# Nanobody substitutions against ribosome-binding factor A

The target is ribosome-binding factor A from Candidatus Hakubella thermalkaliphila.

Target sequence: MVRVKSIRVQRLEETIKEELSQLLHQKIKDPRIGFVTITDVELSPDLRRAVIFITIMGDDEEKEKTMAGLKSALGFLRGELDQRLKLKCSPALEFNLDRSIDKGLRIASLLKEIDRE

Starting nanobody, numbered sequentially: QVQLVESGGGLVQAGGSLRLSCAASGFPSDPFGMAWYRQAPGKEREWVAAIRFIGGVKRYADSVKGRFTISRDNAKNTVYLQMNSLKPEDTAVYYCNVLGKGPDGRIGNYWGQGTQVTVSA

In silico complex, binder last:
Amino acid sequence: MVRVKSIRVQRLEETIKEELSQLLHQKIKDPRIGFVTITDVELSPDLRRAVIFITIMGDDEEKEKTMAGLKSALGFLRGELDQRLKLKCSPALEFNLDRSIDKGLRIASLLKEIDRE
Amino acid sequence: QVQLVESGGGLVQAGGSLRLSCAASGFPSDPFGMAWYRQAPGKEREWVAAIRFIGGVKRYADSVKGRFTISRDNAKNTVYLQMNSLKPEDTAVYYCNVLGKGPDGRIGNYWGQGTQVTVSA
């Protein structure tokens, strides 16, 4: 059953997605981190945790290296997010692979979304 | 308006070389990274090489390591793929992909129209 989210929560999730994407691609130089895309953000109901869904280009080895680099960057990312959102206590972050999206499928989904409009 | 312009494709004999270019424009801020993909007839699109702009991290698919080199010109948001020691199995349409923030403020992957590379035996 899908939980109904408030408009405020949905907007916060989108803001977190955009800010984390910028931080990841502008501030994190860890050589283990390859080509990563954030696909979705889900906040817990109490706003204390955020699950960050990602896709990673590459084979399983590249995905493991990238996940390790992202895990080592969690504290930095959370601290930077606090400053950008001006929150007293930002959510704890967790990265999960988004298995439903690879590069080809994601492009096809985006094209279909455009056609519906 | 975001534009990706691929160039440098063509017909080449096995053992030869080509250099592909992808110039990105219309992004309100610098892109985050660029990648090359290829798709042969009847096959799925596959990743070839990528460069993540921060830190300069480069990655290659196993099938092209040692033969292909990705590089970029920071001043022009242009990425190159130097393809050496080409083989008939490298024949494909090569696509440029740019990860960045578009004019709508959303981060996404942007694709070029592709450039044909044909390697004859």
């Amino acid at each position: 059953m899908v939980r109904v989210k408030s408009i405020r929560v949905q907007r916060l999730e989108e803001t977190i997605k955009e800010e984390l994407s910028q931080l990841l691609h502008q501030k994190i130089k860890d050589p283990r981190i390859g080509f990563v895309t954030i696909t979705d953000v889900e906040l817990s109901p109490d706003l204390r945790r955020a699950v960050i869904f990602i896709t990673i280009m590459g084979d399983d080895e590249e995905k493991e290296k990238t996940m390790a680099g992202l895990k080592s960057a969690l504290g930095f990312l959370r601290g930077e997010l606090d400053q950008r959102l001006k929150l007293k206590c930002s959510p704890a972050l967790e990265f999960n692979l988004d298995r439903s999206i690879d590069k080809g499928l994601r492009i096809a989904s985006l094209l279909k979304e455009i056609d519906r409009e | 308006q975001v534009q990706l312009v691929e160039s440098g494709g063509g017909l080449v004999q096995a053992g030869g070389s080509l250099r592909l270019s992808c110039a990105a424009s219309g992004f309100p801020s610098d892109p985050f990274g660029m990648a090359w993909y290829r798709q042969a007839p009847g096959k799925e699109r596959e990743w070839v090489a990528a460069i993540r702009f921060i830190g300069g991290v480069k990655r290659y698919a196993d099938s092209v390591k040692g033969r292909f080199t990705i590089s970029r010109d920071n001043a022009k948001n242009t990425v190159y793929l130097q393809m050496n020691s080409l083989k008939p199995e490298d024949t494909a349409v090569y696509y440029c992909n740019v990860l960045g923030k578009g004019p709508d403020g959303r981060i996404g992957n942007y694709w070029g129209q592709g450039t044909q590379v044909t390697v004859s035996a």

All structures and binding effects here are computed, not observed.

## CDR1 and CDR2

The first variant is P28T, at a binder CDR1 proline with no lasting target contact. With P28T introduced, predicted affinity falls, and the starting design remains the incumbent. The variant cannot be placed reliably on the target. Contacts do not explain this, though proline may help shape the loop.

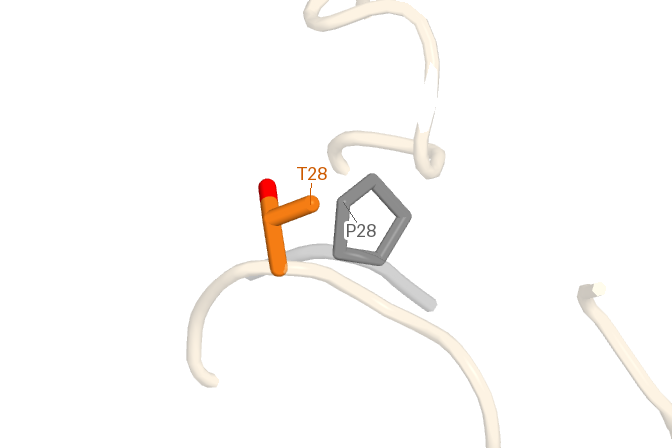
P28T, with the old side chain gray and the new one orange; target residues, blue in close-ups, are too distant to appear here. The close-ups each come from a single predicted structure, whose polar contacts are dashed; a bond that most other predictions lack is treated as absent in the text.

In R52Q+G55W, binder R52 starts out hydrogen-bonded to the backbone of target L24 and I28 and resting against I33, while binder G55 has no regular partner. The predicted affinity class is compromised, and the incumbent stays. No dependable binding mode emerges. Glutamine may be too short to replace arginine's bonds, or tryptophan too bulky for the loop.

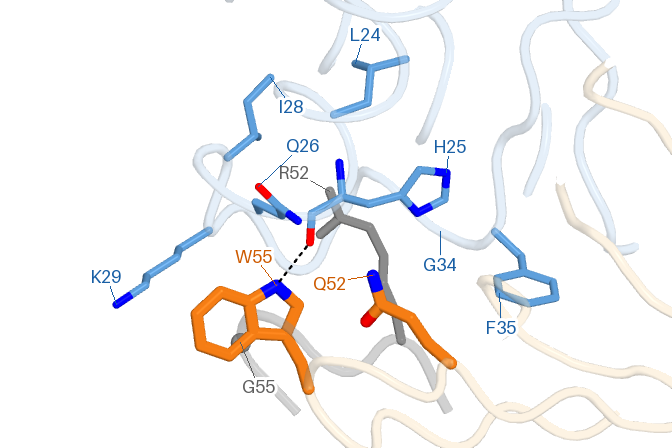
R52Q+G55W with target L24, H25, I28, K29 and F35.

F32I+M34E replaces binder F32, which lies against target H25 and Q26, and binder M34, which grazes target F35. Engagement is predicted to fade, so the pair is dropped. The modelled placement is uncertain. Losing an aromatic face could be responsible, as could putting a charge at a position that usually points into a nanobody's core.

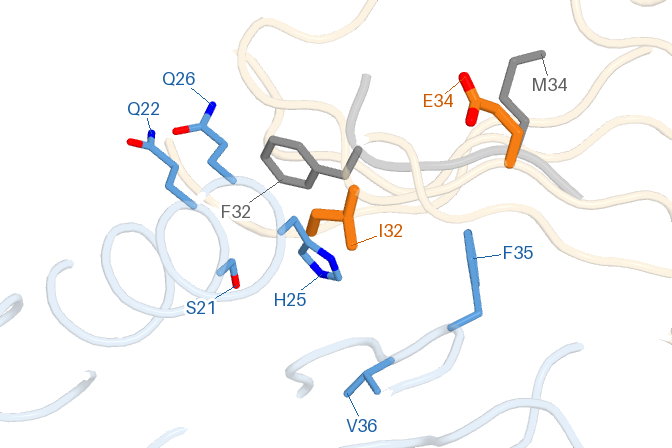
F32I+M34E laid onto the earlier design's pose, with target H25, Q26 and F35.

## The target's F35 patch and CDR3

A35V+N109H changes two residues at the limit of contact: binder A35 near target M57, and binder N109 near target T37. Predicted affinity rises sharply, and this variant becomes the incumbent. V35 now sits against target F35 and M57, while H109 meets F35 and hydrogen-bonds to T37. Valine plausibly fills a gap over this hydrophobic patch, but the pair alone cannot show which substitution matters.

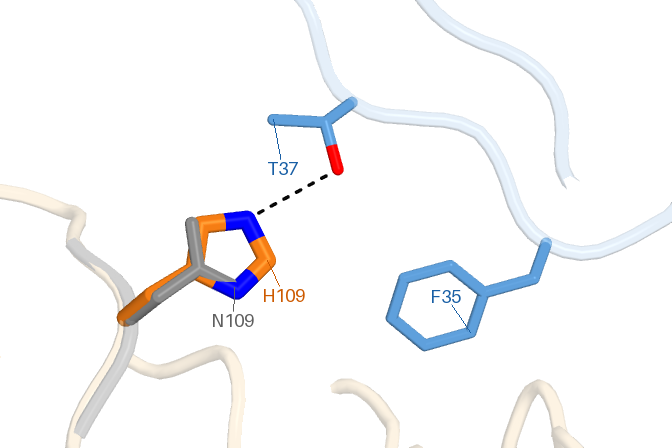
N109H with target F35 and T37, the old binder laid onto the new pose.

K101P removes a binder CDR3 lysine that only brushes target Q22. The predicted affinity class improves, and P101 is carried forward. The proline has no persistent contact itself. Elsewhere, binder I54 reaches target I28, binder V57 reaches target I33, and binder K65 forms a salt bridge with target D59, while binder R59 loses its bridge to target E62. A stiffer CDR3 may help the rest of the binder settle.

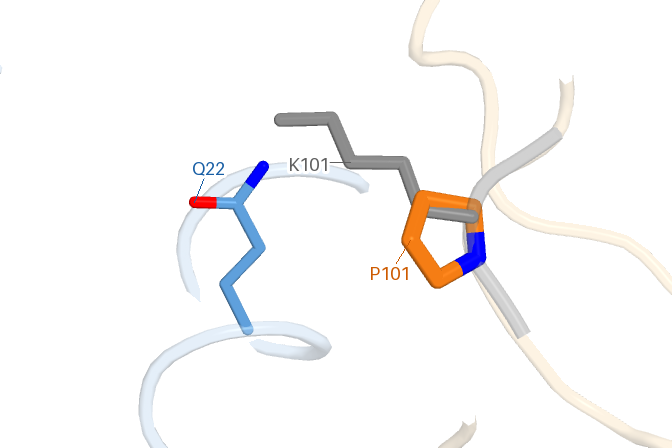
K101P with target Q22.

## Around the target's helix and loop

I54V+P101K shortens binder I54, which spans target H25 through K29, and restores the lysine in place of the non-contacting P101. Modelled engagement fades, and the incumbent holds. V54 no longer reaches target K27 or I28, and binder F32 loses target Q22. The shorter side chain may matter, but undoing the proline could account for the decline by itself.

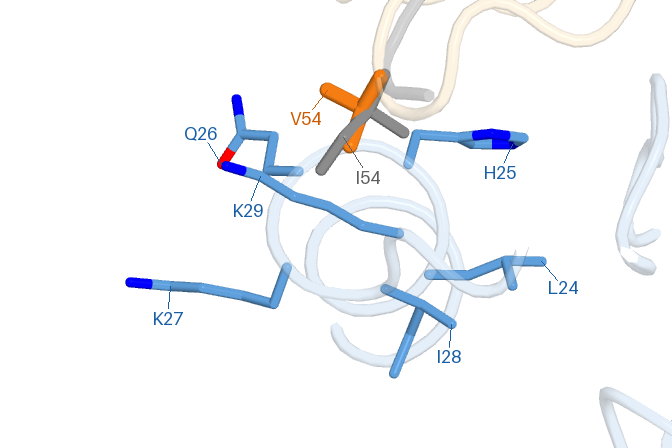
I54V with target residues L24 through K29.

In R59I+G105S, binder R59 lies along target E62 and binder G105 skims target E18. With both introduced, predicted affinity falls steeply, and neither is kept. I59 contacts target F35, M57 and E62, and S105 has no stable partner. The binder changes position, separating its V35 from target F35, R52 from I33, and I54 from K27. Isoleucine may disturb the fit at the hydrophobic patch, or CDR3 may need glycine's flexibility.

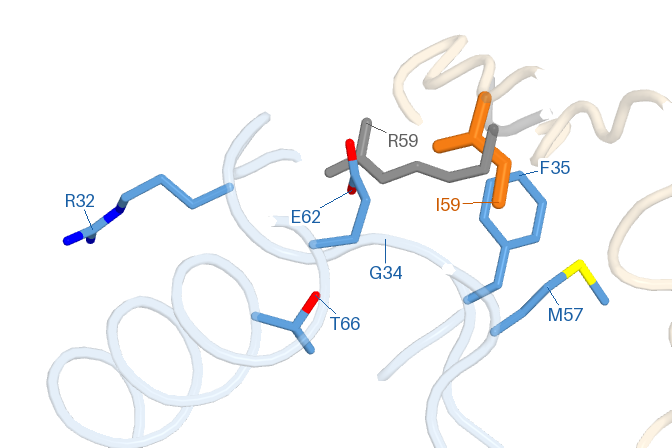
R59I with target R32, F35, M57 and E62.

F32L acts alone on the binder ring that now rests against target Q22 and H25. The predicted affinity class is severely compromised, so F32 stays. Leucine touches target H25 and Q26, and binder R106 gains a salt bridge to target E18, but binder I54 loses target K27 and I28. Hydrophobicity alone seems insufficient at position 32, where a flat ring probably fits the helix better and may support neighboring CDR2.

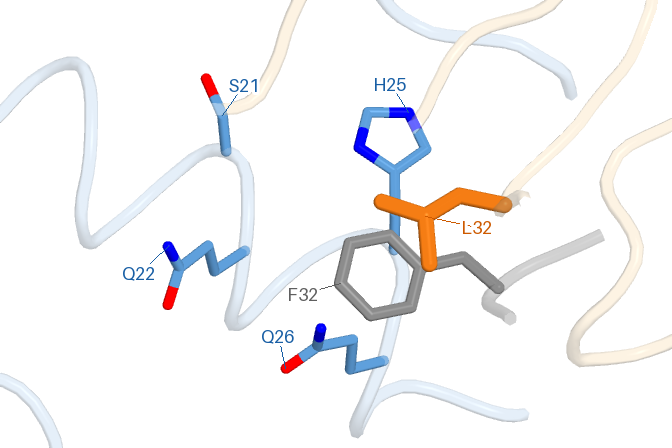
F32L with target S21, Q22, H25 and Q26.

F32R+I54T replaces that same ring, over target Q22 and H25, and the binder isoleucine spanning target H25 through K29. Predicted engagement fades markedly, and the incumbent is unchanged. The variant finds no credible placement. Two neighboring nonpolar side chains become polar at once, which probably weakens their shared surface.

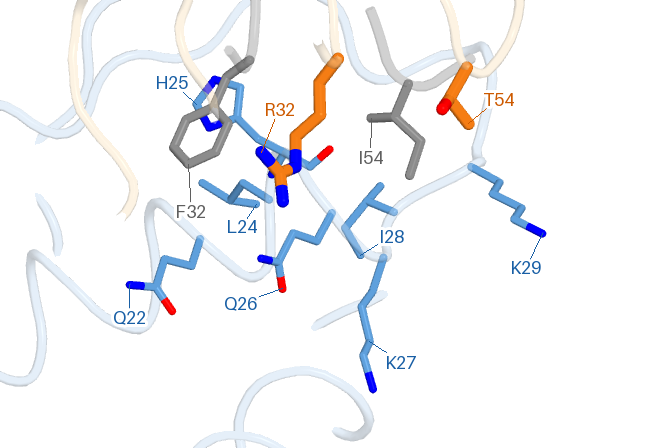
F32R+I54T with target Q22 and L24 through K29.

M34A+G55N alters binder M34, marginally in contact with target F35, and binder G55, just within reach of target K29. Predicted affinity rises, making this the new incumbent. A34 remains marginal, but N55 lies against target K29 and hydrogen-bonds to the backbone of D30 and I33. Binder R52 adds target F35, and binder R59 bonds to the backbone of target R32. Asparagine's small amide suits exposed loop backbone and is the more visible explanation, although an internal effect of M34A cannot be excluded.

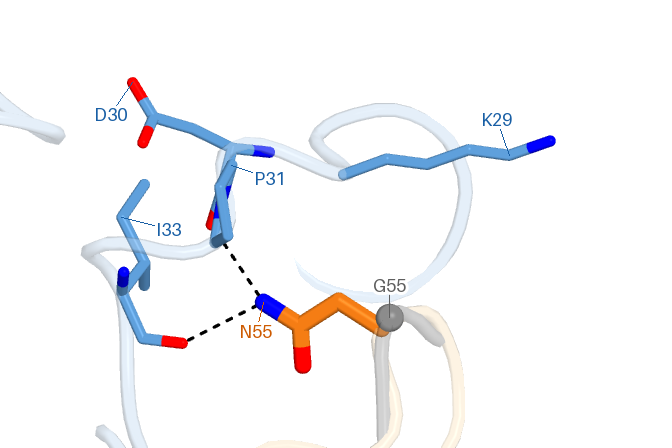
G55N with target K29, D30, P31 and I33, the old binder laid onto the new pose.

## CDR1 and CDR3 near target H25 and F35

G33L puts a side chain on a binder glycine that scarcely meets target F35. The predicted affinity class is badly compromised, and glycine is retained. L33 does contact target F35, but the binder is displaced: its V35 loses target F35, W47 loses G58, and A50 loses M57. Leucine seems to act as a wedge, gaining one local contact at the expense of the broader fit.

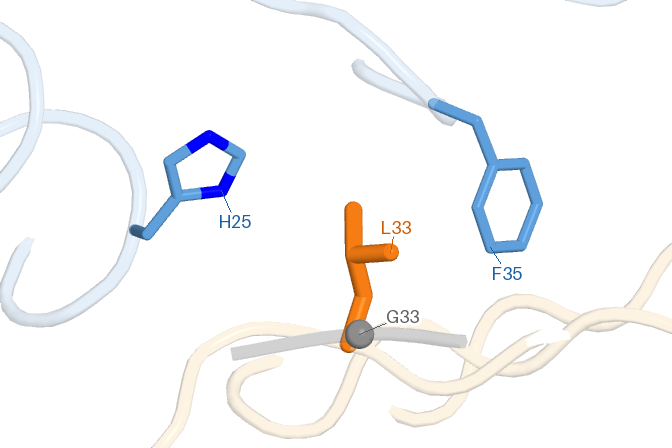
G33L with target H25 and F35.

F32W enlarges the binder ring, currently against target H25 and Q26. Predicted engagement remains about steady, and the incumbent keeps F32. Tryptophan covers target S21, Q22 and H25, while binder I107 loses its backbone hydrogen bond to target E18 and binder H109 loses target F35. Set beside F32L, this suggests that the position needs an aromatic ring, with no clear benefit from a larger one.

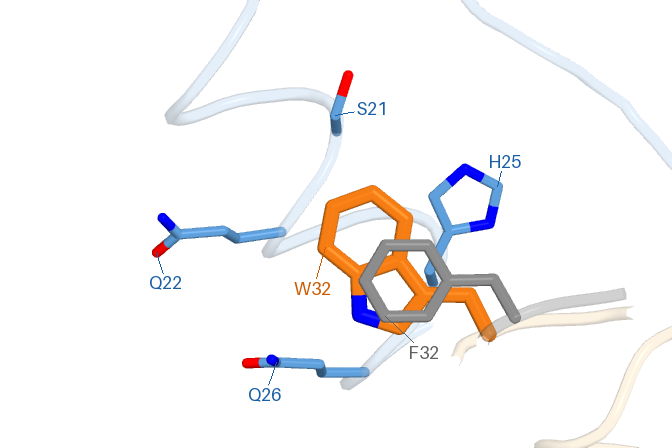
F32W with target S21, Q22, H25 and Q26.

H109N reverts the binder histidine that contacts target F35 and hydrogen-bonds to T37. With asparagine restored, predicted affinity holds roughly steady, and the incumbent keeps H109. N109 makes no consistent contact, so the histidine's interactions appear dispensable in this background. That points to A35V as the main source of the earlier paired gain.

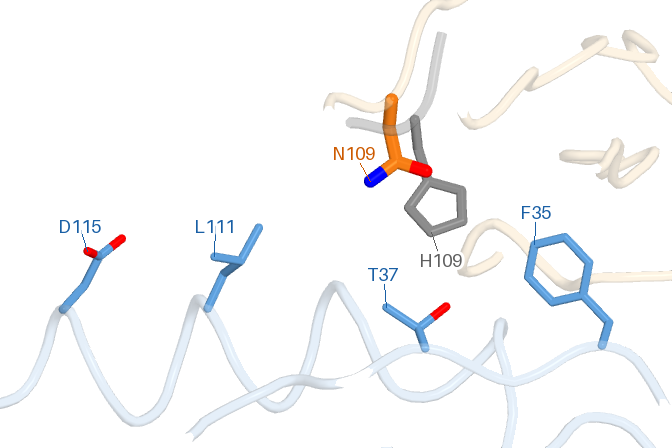
H109N with target F35, T37, L111 and D115.

## CDR2 and the flanking helix contacts

R52W+I107L changes binder R52, which bonds to the backbone of target L24 and I28 and lies along I33, G34 and F35. It also changes binder I107, which contacts target S21 and Q22 and makes a backbone hydrogen bond to E18. The predicted affinity class is heavily compromised, and both substitutions are discarded. No convincing complex is modelled. Tryptophan probably cannot reproduce arginine's bonding, in line with R52Q+G55W, though neither variant isolates position 52.

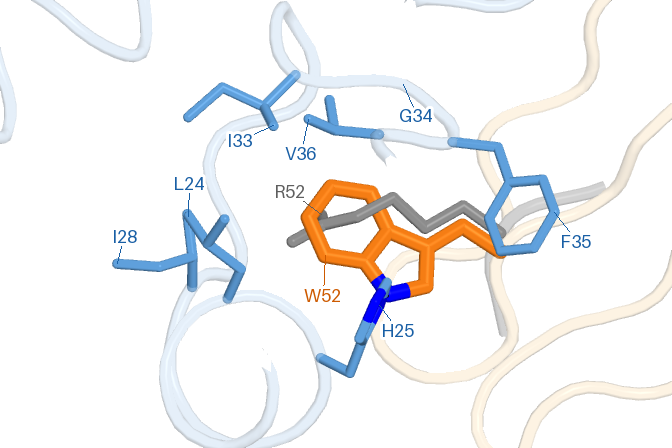
R52W with target L24, I28, I33, G34 and F35.

F32I+I54F swaps the chemistry of binder F32, on target H25 and Q26, and binder I54, on target Q26 through K29. Engagement is expected to fade sharply, leaving the incumbent in place. The binding mode is unresolved. A ring at 54 apparently does not make up for losing one at 32, and may add crowding of its own.

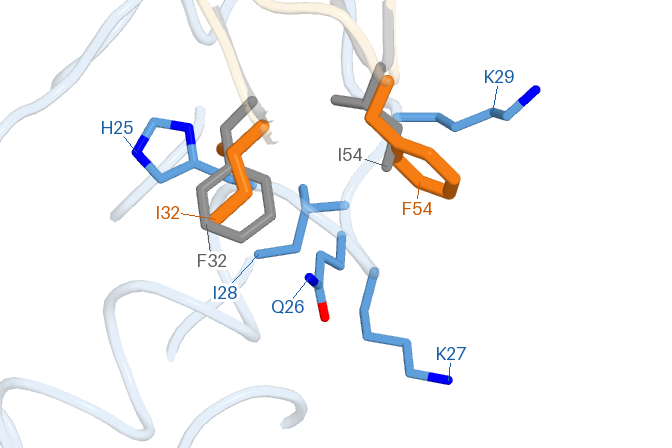
F32I+I54F with target residues H25 through K29.

F32K+V57P replaces the binder ring on target H25 and Q26, and the binder valine against target P31, I33 and G34. With the pair introduced, predicted affinity falls a long way, and the incumbent stands. Both new residues only graze their partners, and the binder moves, parting its A50 from target M57, R52 from I33, and I54 from Q26. Lysine lacks a flat face and proline may distort the CDR2 strand, so either could contribute.

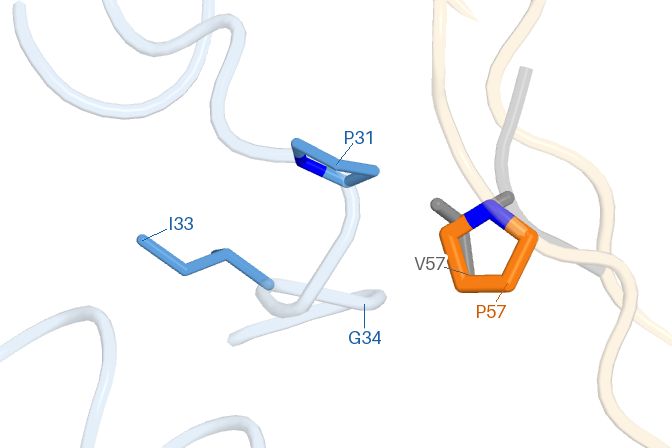
V57P with target P31, I33 and G34.

## The resulting interface

The best design carries M34A+A35V+G55N+K101P+N109H. It is predicted to bind far better than the start, with a confidently modelled interface.

Final nanobody: QVQLVESGGGLVQAGGSLRLSCAASGFPSDPFGAVWYRQAPGKEREWVAAIRFINGVKRYADSVKGRFTISRDNAKNTVYLQMNSLKPEDTAVYYCNVLGPGPDGRIGHYWGQGTQVTVSA

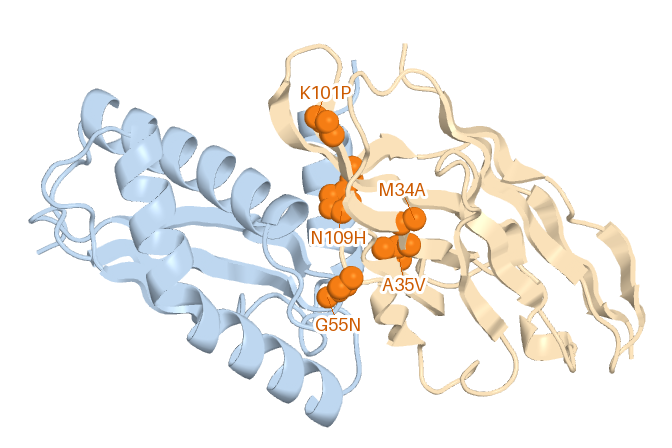
The final complex, with the target pale blue, the binder pale orange and side chains that differ from the start as orange spheres.

The predictions favor close nonpolar coverage of target F35 and M57, supplied by binder V35, A50, W47 and L99. Valine at 35 appears especially useful, with glycine at 33 leaving room for the fit. Against the target helix at H25 and Q26, they favor an aromatic residue at binder position 32, either phenylalanine or tryptophan.

Along target L24 through G34, the favored pattern is backbone hydrogen bonding from binder R52, N55 and R59, flanked by nonpolar I54 and V57, although these positions are varied only in pairs. In CDR3, proline at 101 is predicted to help without touching the target, while histidine at 109 looks optional.

The predictions argue against a non-aromatic residue at 32, bulk at 33, removing P28 and, less certainly, replacing R52. Above all, they disfavor a new local contact that pushes the binder off the hydrophobic patch.